Scientist: A histidine sits in a loop just ahead of the last strand of our target, a BolA family transcriptional regulator from Alphaproteobacteria. The binder is an antibody Fv, with heavy (HC) and light (LC) chains each numbered sequentially.

The target is: MCDGADIMVSIIKIDNKLRSAFHPDYLEVSDDSLAHKGHLNYKQGTVTHIKIKIKSSSFKDKTKISMHQLIYKTLAEEIKMGLHAISIEADE

The starting design is: VH: QVQLRESGPGLVKPSQTLSLTCTVSGDSITRGVHDWNWIRQRPGRGLEWIGYINHNGKTYYNPSLRSRIAISLETAKNQLSLRLSSVSAADTAIYYCARDHLVYYDGGDYIYFDFWGQGTLVTVSS VL: DIQMTQSPSSLSASVGDRVTITCRASHNINKDLNWYQQKPGKAPKLLIYAASVLESGVPSRFSGSGSRTDFTLTISSLQPEDFAAYYCQQYINDLATFGQGTRLEIK

Backbone model:
Amino acid sequence: MCDGADIMVSIIKIDNKLRSAFHPDYLEVSDDSLAHKGHLNYKQGTVTHIKIKIKSSSFKDKTKISMHQLIYKTLAEEIKMGLHAISIEADE
Amino acid sequence: QVQLRESGPGLVKPSQTLSLTCTVSGDSITRGVHDWNWIRQRPGRGLEWIGYINHNGKTYYNPSLRSRIAISLETAKNQLSLRLSSVSAADTAIYYCARDHLVYYDGGDYIYFDFWGQGTLVTVSS
Amino acid sequence: DIQMTQSPSSLSASVGDRVTITCRASHNINKDLNWYQQKPGKAPKLLIYAASVLESGVPSRFSGSGSRTDFTLTISSLQPEDFAAYYCQQYINDLATFGQGTRLEIK
Repeated sequence: MCDGADIMVSIIKIDNKLRSAFHPDYLEVSDDSLAHKGHLNYKQGTVTHIKIKIKSSSFKDKTKISMHQLIYKTLAEEIKMGLHAISIEADE
Repeated sequence: QVQLRESGPGLVKPSQTLSLTCTVSGDSITRGVHDWNWIRQRPGRGLEWIGYINHNGKTYYNPSLRSRIAISLETAKNQLSLRLSSVSAADTAIYYCARDHLVYYDGGDYIYFDFWGQGTLVTVSS
Repeated sequence: DIQMTQSPSSLSASVGDRVTITCRASHNINKDLNWYQQKPGKAPKLLIYAASVLESGVPSRFSGSGSRTDFTLTISSLQPEDFAAYYCQQYINDLATFGQGTRLEIK
């Protein structure tokens, strides 16, 4: 790698991963890290906290915990890279 | 934005059934990522959780009130309802509906109430 | 089932003071404890989840600590907008329980 930028958590990469995994009817991924500035586990210059708004038939008949675990599994790489918090919201 | 709004009669007579509706906008009550709760606050008292309903219509109730509670979904209107039977003056309270929210944090799953309605006062009086 | 006991029931303090509110659970709840703020005539607002994790946008003067049965909410330098009621709340086995609340008043 030429530098460390490609190993940082990326909103665009997360968005692409979620679209590939769940084929959502709606998806919005937001970097919420700045709202946690000064909080534990905030790191300036990288994505540590995200919000996900997602609508997908892939989640039909799933429990809330099971649905969240599918998303965490999809983002396992990003979690290892420093993504600490994931908040999932359902919007139309 | 997600908004919740309680509605129903402000006055109910003793021994009758209290019926409330919560209208949800900016979110769908049939998605499985949130459960929908009723919480009340009696005068001079703290918050008391009543129960919740999930997207499949399954309910979970506070054991102290369970025999008198029915929570249901009206999916066509994006609403949930609360019925509390055989009311007395002790049921006078502000009634809130609230969405719960599940978050991941550093290996754990945590649940809290992220959106609340404004609350509606129900008085039980003869 | 699980009882949540807050102390004190009420507290008078001045702007700039350090304030500590405690919450005790009757059973081990690990770190599954939330703190809410409620201003008069308003619905509660989440401050802290997982005993110590501040919600998005909450000022860093708020902090939470504790695990198992004993928990503390601290406001390091009280501001005028912090005068409110505060509630701890647990959520285990699909049952939610609130503490009885602590009313923080201006002196």

Colleague: The structures and binding outcomes are all computed predictions, with nothing measured.

Scientist: How would you categorise HC p.Val33Ser, in CDR-H1?

Colleague: Val33 has no reliable contacts, since the starting design cannot be placed with confidence. The substitution is predicted to be strongly affinity-enhancing, and the mutant becomes the running best. Ser33 lies against target Glu89 and Ala90 and hydrogen-bonds to the Ala90 backbone. A small polar side chain probably suits this exposed stretch of strand.

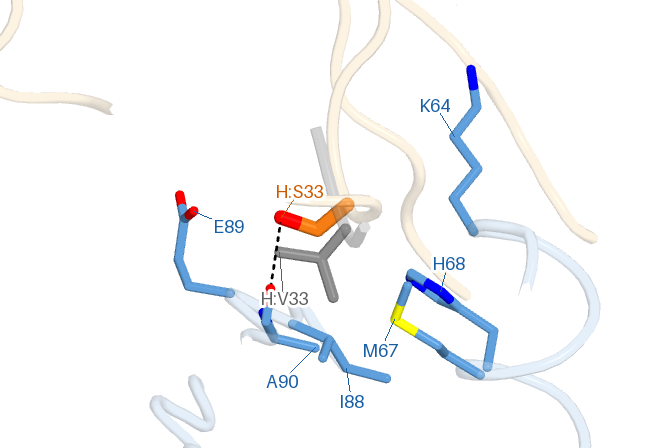
HC p.Val33Ser near target Glu89 and Ala90, with the old side chain gray, the new one orange and target residues blue. Dashes in these pictures mark polar contacts in a single prediction; a bond that most other predictions lack is treated as absent in the text.

Scientist: What does HC p.Ser33Ala mean for binding, given that serine's hold on target Glu89 and Ala90?

Colleague: Reduced binding is predicted, so serine stays. Alanine keeps only the Glu89 contact, and HC Asp109 also loses a hydrogen bond to target Gln69. The hydroxyl seems to matter as well as the small size.

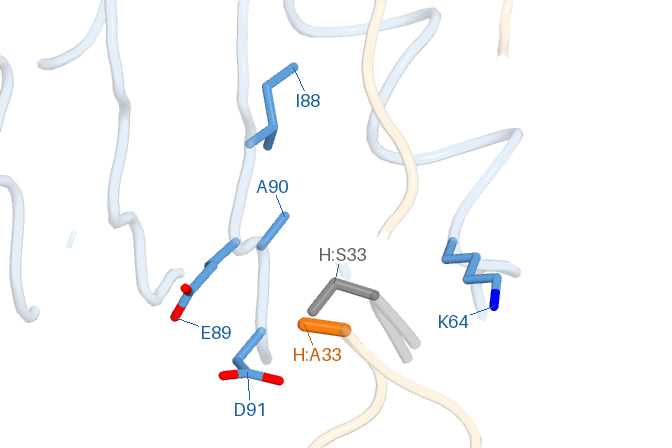
HC p.Ser33Ala beside target Glu89 and Ala90.

Scientist: In CDR-H3, Tyr105 hydrogen-bonds to target Asn41 and the Leu40 backbone, and touches His84 and Ala85. Would HC p.Tyr105Leu improve on the running best?

Colleague: No, it's predicted to be a lateral change, and we keep tyrosine. Leucine touches only target His84, which suggests those hydrogen bonds are dispensable.

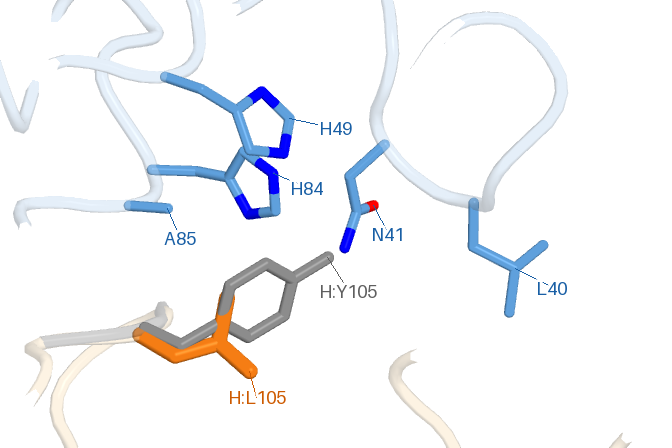
HC p.Tyr105Leu with target Leu40, Asn41, His84 and Ala85.

Scientist: Its neighbour Tyr104 rests against target Tyr72, Ile79, His84 and Ile86, and pairs backbones with Ile86. Is HC p.Tyr104Ala deleterious?

Colleague: Yes, severely so in the prediction, and it is dropped. No dependable binding arrangement remains. The ring probably anchors the loop in a largely hydrophobic patch that a methyl group cannot fill.

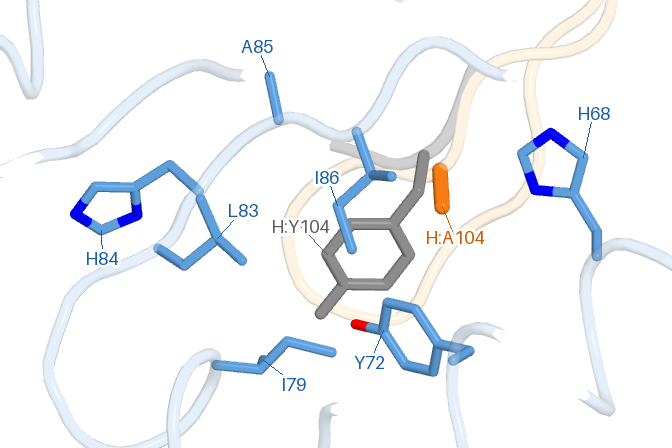
HC p.Tyr104Ala with target Tyr72, Ile79, His84 and Ile86.

Scientist: How would you class HC p.Gly32Pro/p.Tyr104Phe?

Colleague: Gly32, in CDR-H1, only grazes target Lys64, Met67 and Ala90, while Tyr104 occupies that patch. The pair is predicted to be affinity-neutral and is not kept. Proline meets target Ala90 and Asp91, and phenylalanine reproduces the tyrosine's contacts. The ring may matter more than its hydroxyl, though the two substitutions could offset each other.

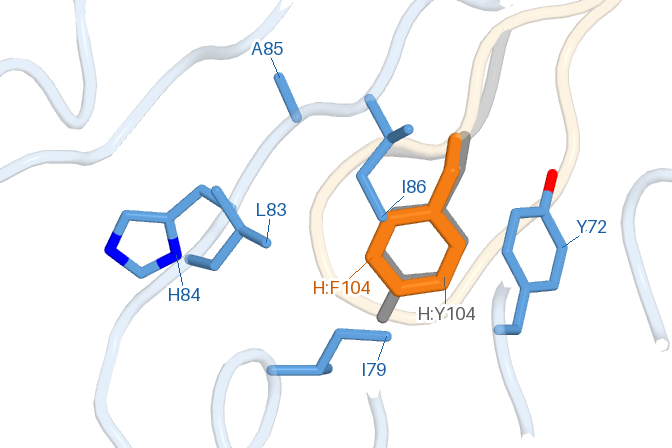
The HC p.Tyr104Phe substitution with target Tyr72, Ile79, His84 and Ile86.

Scientist: And the binding consequence of HC p.Gly32Ile, at that same lightly touching glycine?

Colleague: Greatly enhanced binding is predicted, making this the running best. Ile32 nestles against target Lys62, Thr63, Lys64, Met67 and Ala90. Its branched hydrocarbon probably fills space that glycine leaves empty, reaching a loop and helix that proline does not engage.

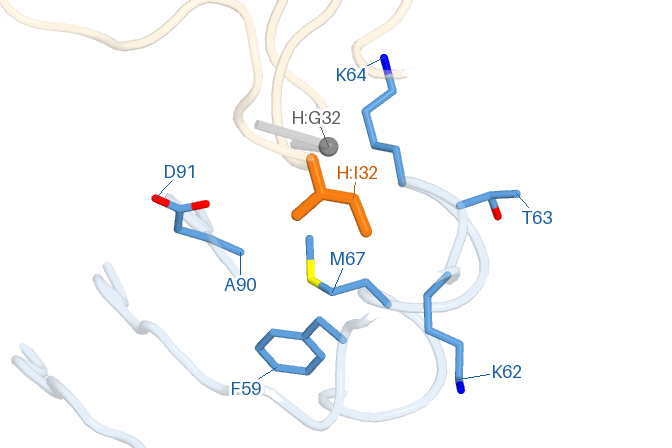
HC p.Gly32Ile among target Lys62, Thr63, Lys64, Met67 and Ala90.

Scientist: Asn56, in CDR-H2, has no consistent contact with the target. Would switching to HC p.Asn56Arg improve our hit?

Colleague: No, the prediction is a sideways move, so asparagine stays. Arginine finds no lasting partner either, probably because this position is too far from the target.

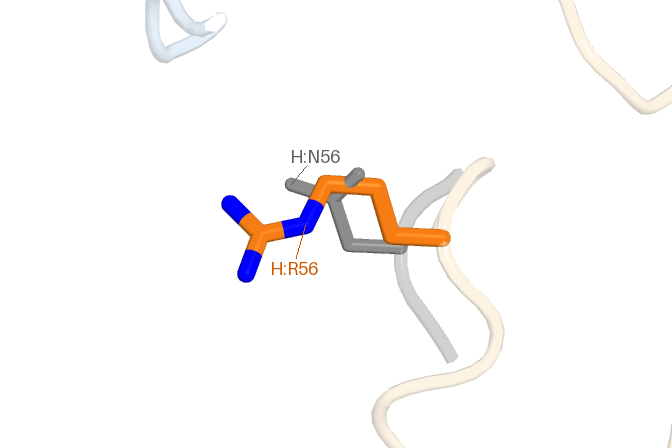
HC p.Asn56Arg, with no target residue close enough to draw.

Scientist: Arg31, in CDR-H1, forms a salt bridge with target Asp91. Does HC p.Arg31Asn harm binding?

Colleague: Yes, it is predicted to be deleterious, and arginine remains. Asparagine merely brushes target Glu89, Ala90 and Asp91, and HC Ser33 no longer sits snugly against Ala90. A long, positive side chain plausibly suits this acidic stretch better.

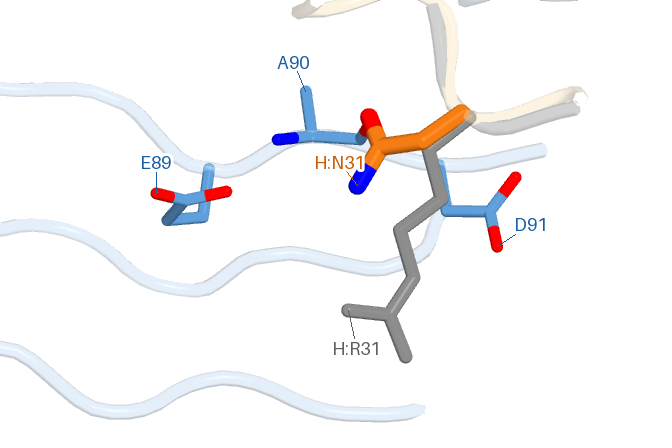
HC p.Arg31Asn near target Glu89, Ala90 and Asp91.

Scientist: Which category does HC p.Tyr105Met fall into?

Colleague: In the running best, Tyr105 hydrogen-bonds to target Asn41 and touches Ala85. The mutant is predicted to be affinity-neutral and is set aside. Methionine contacts target His84, as leucine does, so the position seems tolerant. HC Arg31 also loses its salt bridge here, so that bridge alone may not explain the preference for arginine.

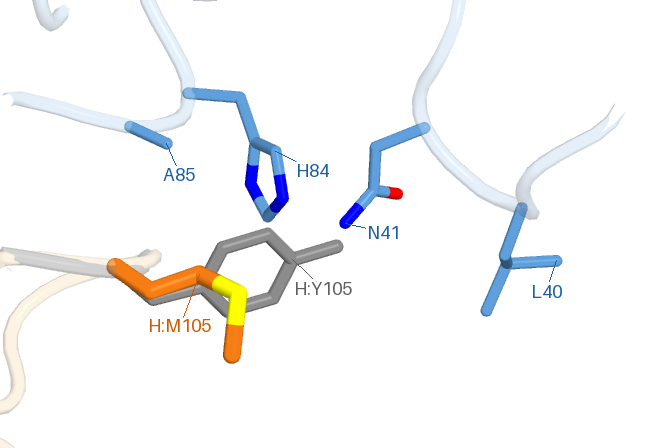
HC p.Tyr105Met with target Asn41, His84 and Ala85.

Scientist: Summarise the effect of HC p.Asp106Gly, also in CDR-H3.

Colleague: Asp106 hydrogen-bonds to target Asn41 and His84, leans on His84 and pairs with its backbone. Predicted binding is essentially unaltered, and the running best stands. Glycine keeps just the backbone hydrogen bond, suggesting that the aspartate side chain adds little.

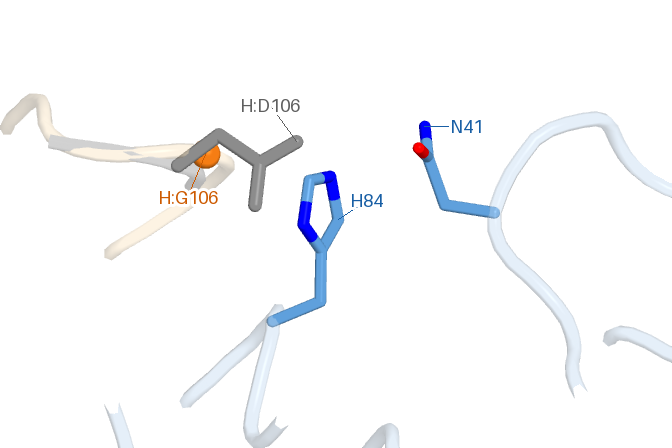
HC p.Asp106Gly beside target Asn41 and His84.

Scientist: Ser33 still touches target Glu89 and bonds to the Ala90 backbone. Would HC p.Ser33Trp be an improvement?

Colleague: No, it's a large predicted setback, and is discarded. Tryptophan spreads over target Lys64, Met67, His68, Ile88, Glu89 and Ala90, and hydrogen-bonds to the Ile88 backbone. But HC Ile32 loses Lys62, Thr63 and Ala90, so the bulky ring probably pushes its neighbour out of place.

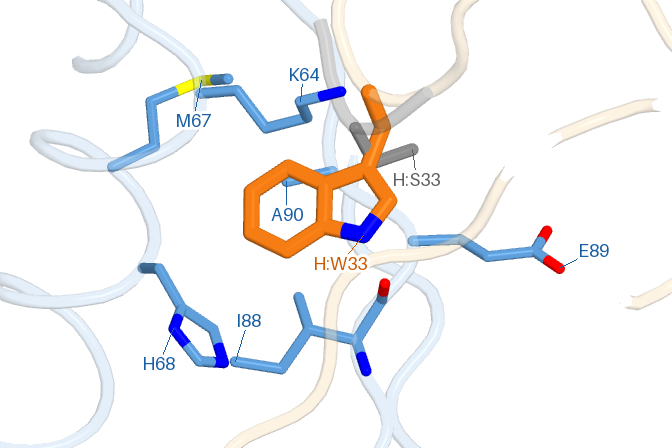
HC p.Ser33Trp among target Lys64, Met67, His68, Ile88, Glu89 and Ala90.

Scientist: In CDR-L2, Glu55 makes only glancing contact with target His39. Is LC p.Glu55Asp deleterious?

Colleague: No, it is predicted to be neutral, and is not adopted. The shorter aspartate has no persistent contact, and there was probably little to lose. The HC Arg31 salt bridge again disappears without evident cost.

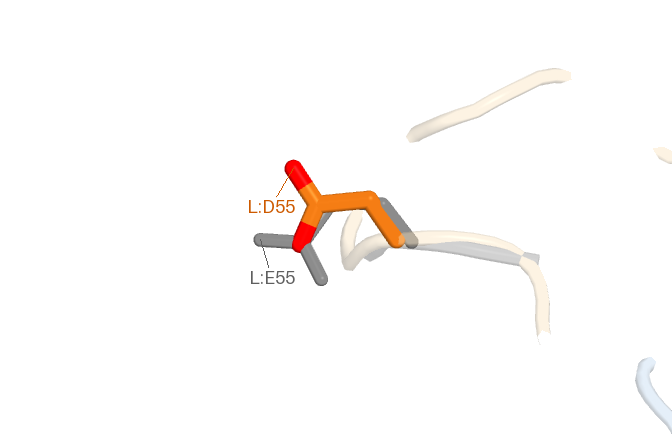
LC p.Glu55Asp, with no target residue near enough to show.

Scientist: How would you categorise HC p.Ile32Met/p.Asp35Tyr?

Colleague: Ile32 sits against target Lys62, Thr63, Lys64, Met67 and Ala90, and Asp35, also in CDR-H1, forms a salt bridge with Lys64. The pair is predicted to be affinity-reducing, so neither is kept. Methionine loses Lys64 and Met67, while tyrosine touches Lys64 without balancing its charge. Either change could be responsible.

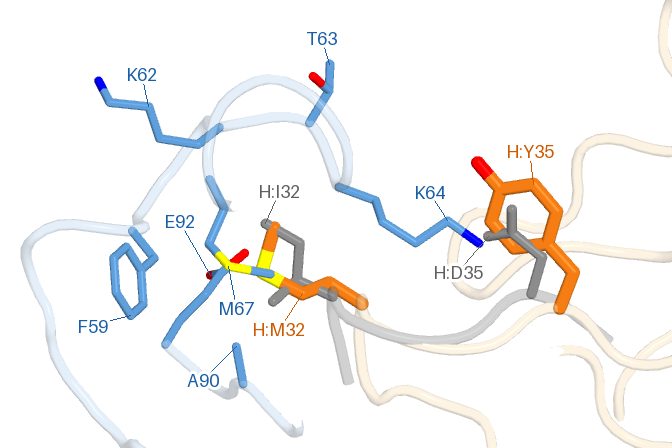
HC p.Ile32Met/p.Asp35Tyr with target Lys62, Thr63, Lys64, Met67 and Ala90.

Scientist: What happens to binding with HC p.Val103Tyr/p.Asp106Tyr?

Colleague: Val103, in CDR-H3, touches target Ser87, and Asp106 engages Asn41 and His84. Enhanced binding is predicted, and this mutant becomes the running best. Tyr103 covers target Ala85, Ile86 and Ser87. Tyr106 gives up Asn41 but still lies against His84 and keeps its hydrogen bonds there. Broader coverage of the strand may help, but neither substitution can be credited alone.

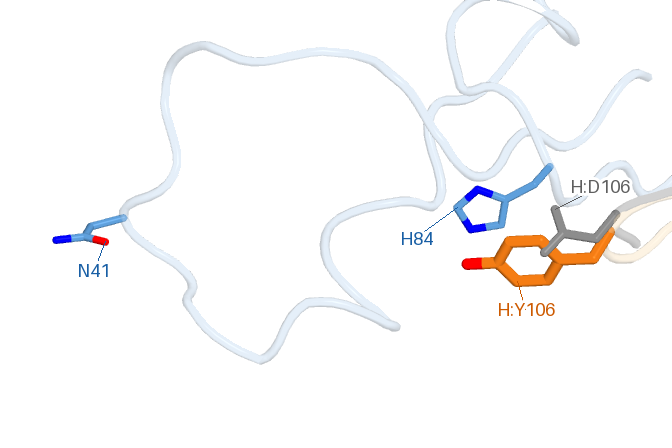
The HC p.Asp106Tyr substitution beside target Asn41 and His84.

Scientist: Tyr104 now touches target Ala85 as well as its earlier patch, and Tyr105 touches Ala85 too. Would HC p.Tyr104Glu/p.Tyr105Val improve our hit?

Colleague: No, a major setback is predicted, and both tyrosines stay. The antibody can no longer be placed reliably. A charge in the hydrophobic patch is the likelier cause, since position 105 tolerates other replacements, although valine is not tested separately.

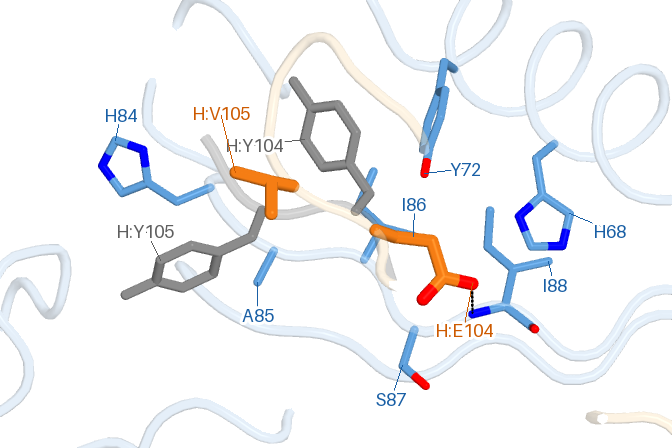
HC p.Tyr104Glu/p.Tyr105Val with target Tyr72, His84, Ala85 and Ile86.

Scientist: With Tyr104 in that patch and Tyr106 bonded to target His84, is HC p.Tyr104His/p.Tyr106Leu deleterious?

Colleague: Yes, it is predicted to be, so the running best holds. HC His104 hydrogen-bonds to target Tyr72 and keeps Ile86, but loses Ile79, His84 and Ala85. Leu106 still touches target His84, with only the backbone hydrogen bond left. The smaller, more polar ring may fill the patch poorly, though leucine could share the blame.

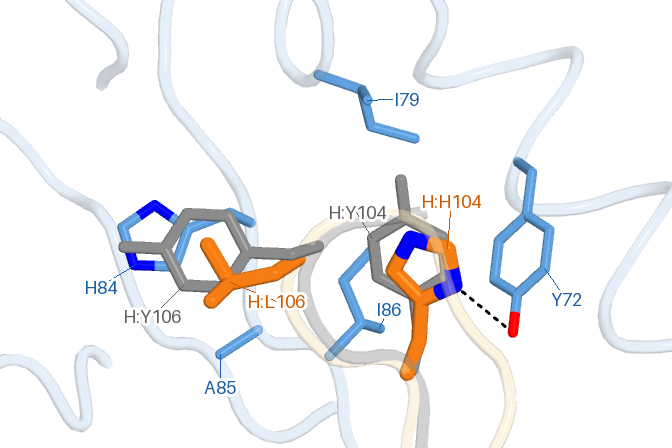
HC p.Tyr104His/p.Tyr106Leu with target Tyr72, Ile79, His84, Ala85 and Ile86.

Scientist: Tyr103 lies across target Ala85, Ile86 and Ser87. How would you class HC p.Tyr103Phe?

Colleague: Affinity-neutral, by prediction, and tyrosine is retained. Phenylalanine covers the same residues, so the hydroxyl appears unnecessary.

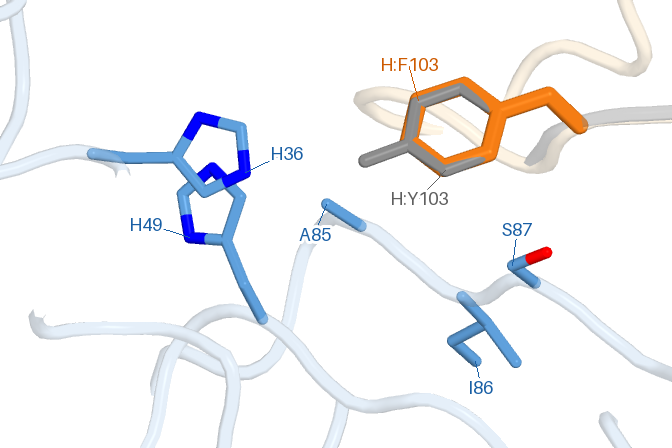
HC p.Tyr103Phe over target Ala85, Ile86 and Ser87.

Scientist: Summarise the consequence of HC p.Asp35Tyr alone, at the aspartate paired with target Lys64.

Colleague: Sharply reduced binding is predicted, and aspartate stays. Tyrosine touches Lys64 without a salt bridge, the antibody shifts, and HC Ile32 loses target Lys62, Thr63 and Met67. Lost charge pairing and added bulk probably both contribute. The contacts don't explain why the drop is milder alongside HC Met32.

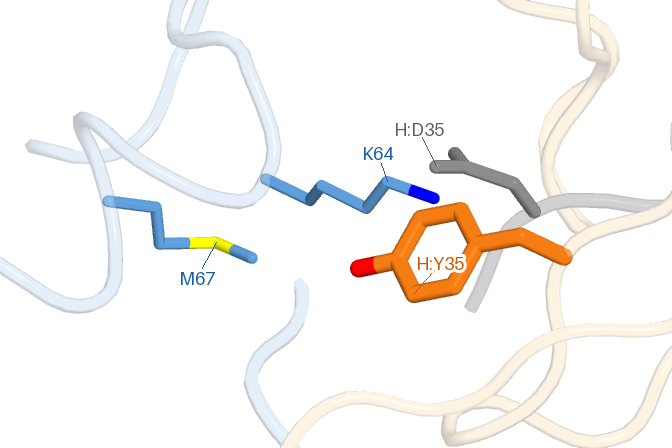
HC p.Asp35Tyr near target Lys64 and Met67.

Scientist: Which design comes out best overall?

Colleague: The one carrying HC p.Gly32Ile/p.Val33Ser/p.Val103Tyr/p.Asp106Tyr. It is predicted to bind far better than the start, with a confidently modelled interface.

Its sequence is: VH: QVQLRESGPGLVKPSQTLSLTCTVSGDSITRISHDWNWIRQRPGRGLEWIGYINHNGKTYYNPSLRSRIAISLETAKNQLSLRLSSVSAADTAIYYCARDHLYYYYGGDYIYFDFWGQGTLVTVSS VL: DIQMTQSPSSLSASVGDRVTITCRASHNINKDLNWYQQKPGKAPKLLIYAASVLESGVPSRFSGSGSRTDFTLTISSLQPEDFAAYYCQQYINDLATFGQGTRLEIK

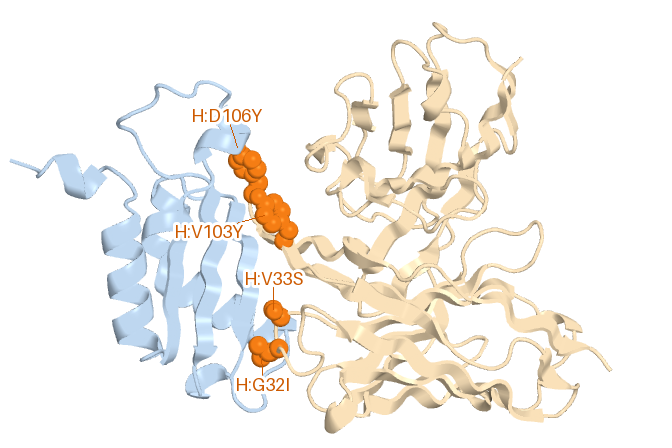
The final complex, with the target pale blue, the binder pale orange and side chains that differ from the start as orange spheres.

Scientist: So what does this target want from a binder?

Colleague: The predictions favor an interface carried by CDR-H1 and CDR-H3. In CDR-H1, they favor isoleucine at HC 32 against target Phe59, Lys62, Thr63, Met67 and Ala90, and a small hydrogen-bonding serine at HC 33 for the Ala90 backbone. Aspartate at HC 35 pairs with target Lys64, as does the untested HC Asp100. Arginine is preferred to asparagine at HC 31, although its salt bridge comes and goes.

In CDR-H3, they favor a large aromatic ring at HC 104 against target Tyr72, Ile79 and Ile86, with backbone hydrogen bonds from HC 104 and 106 to target Ile86 and His84. Aromatic residues at HC 103 and 106 help as a pair. HC 105, HC 56 and LC 55 tolerate the replacements tried.

The predictions argue against a tiny or charged residue at HC 104, bulk or loss of the hydroxyl at HC 33, and trading the charge at HC 35 for a ring. Extra contacts from one side chain are unlikely to help if they dislodge a well-seated neighbour.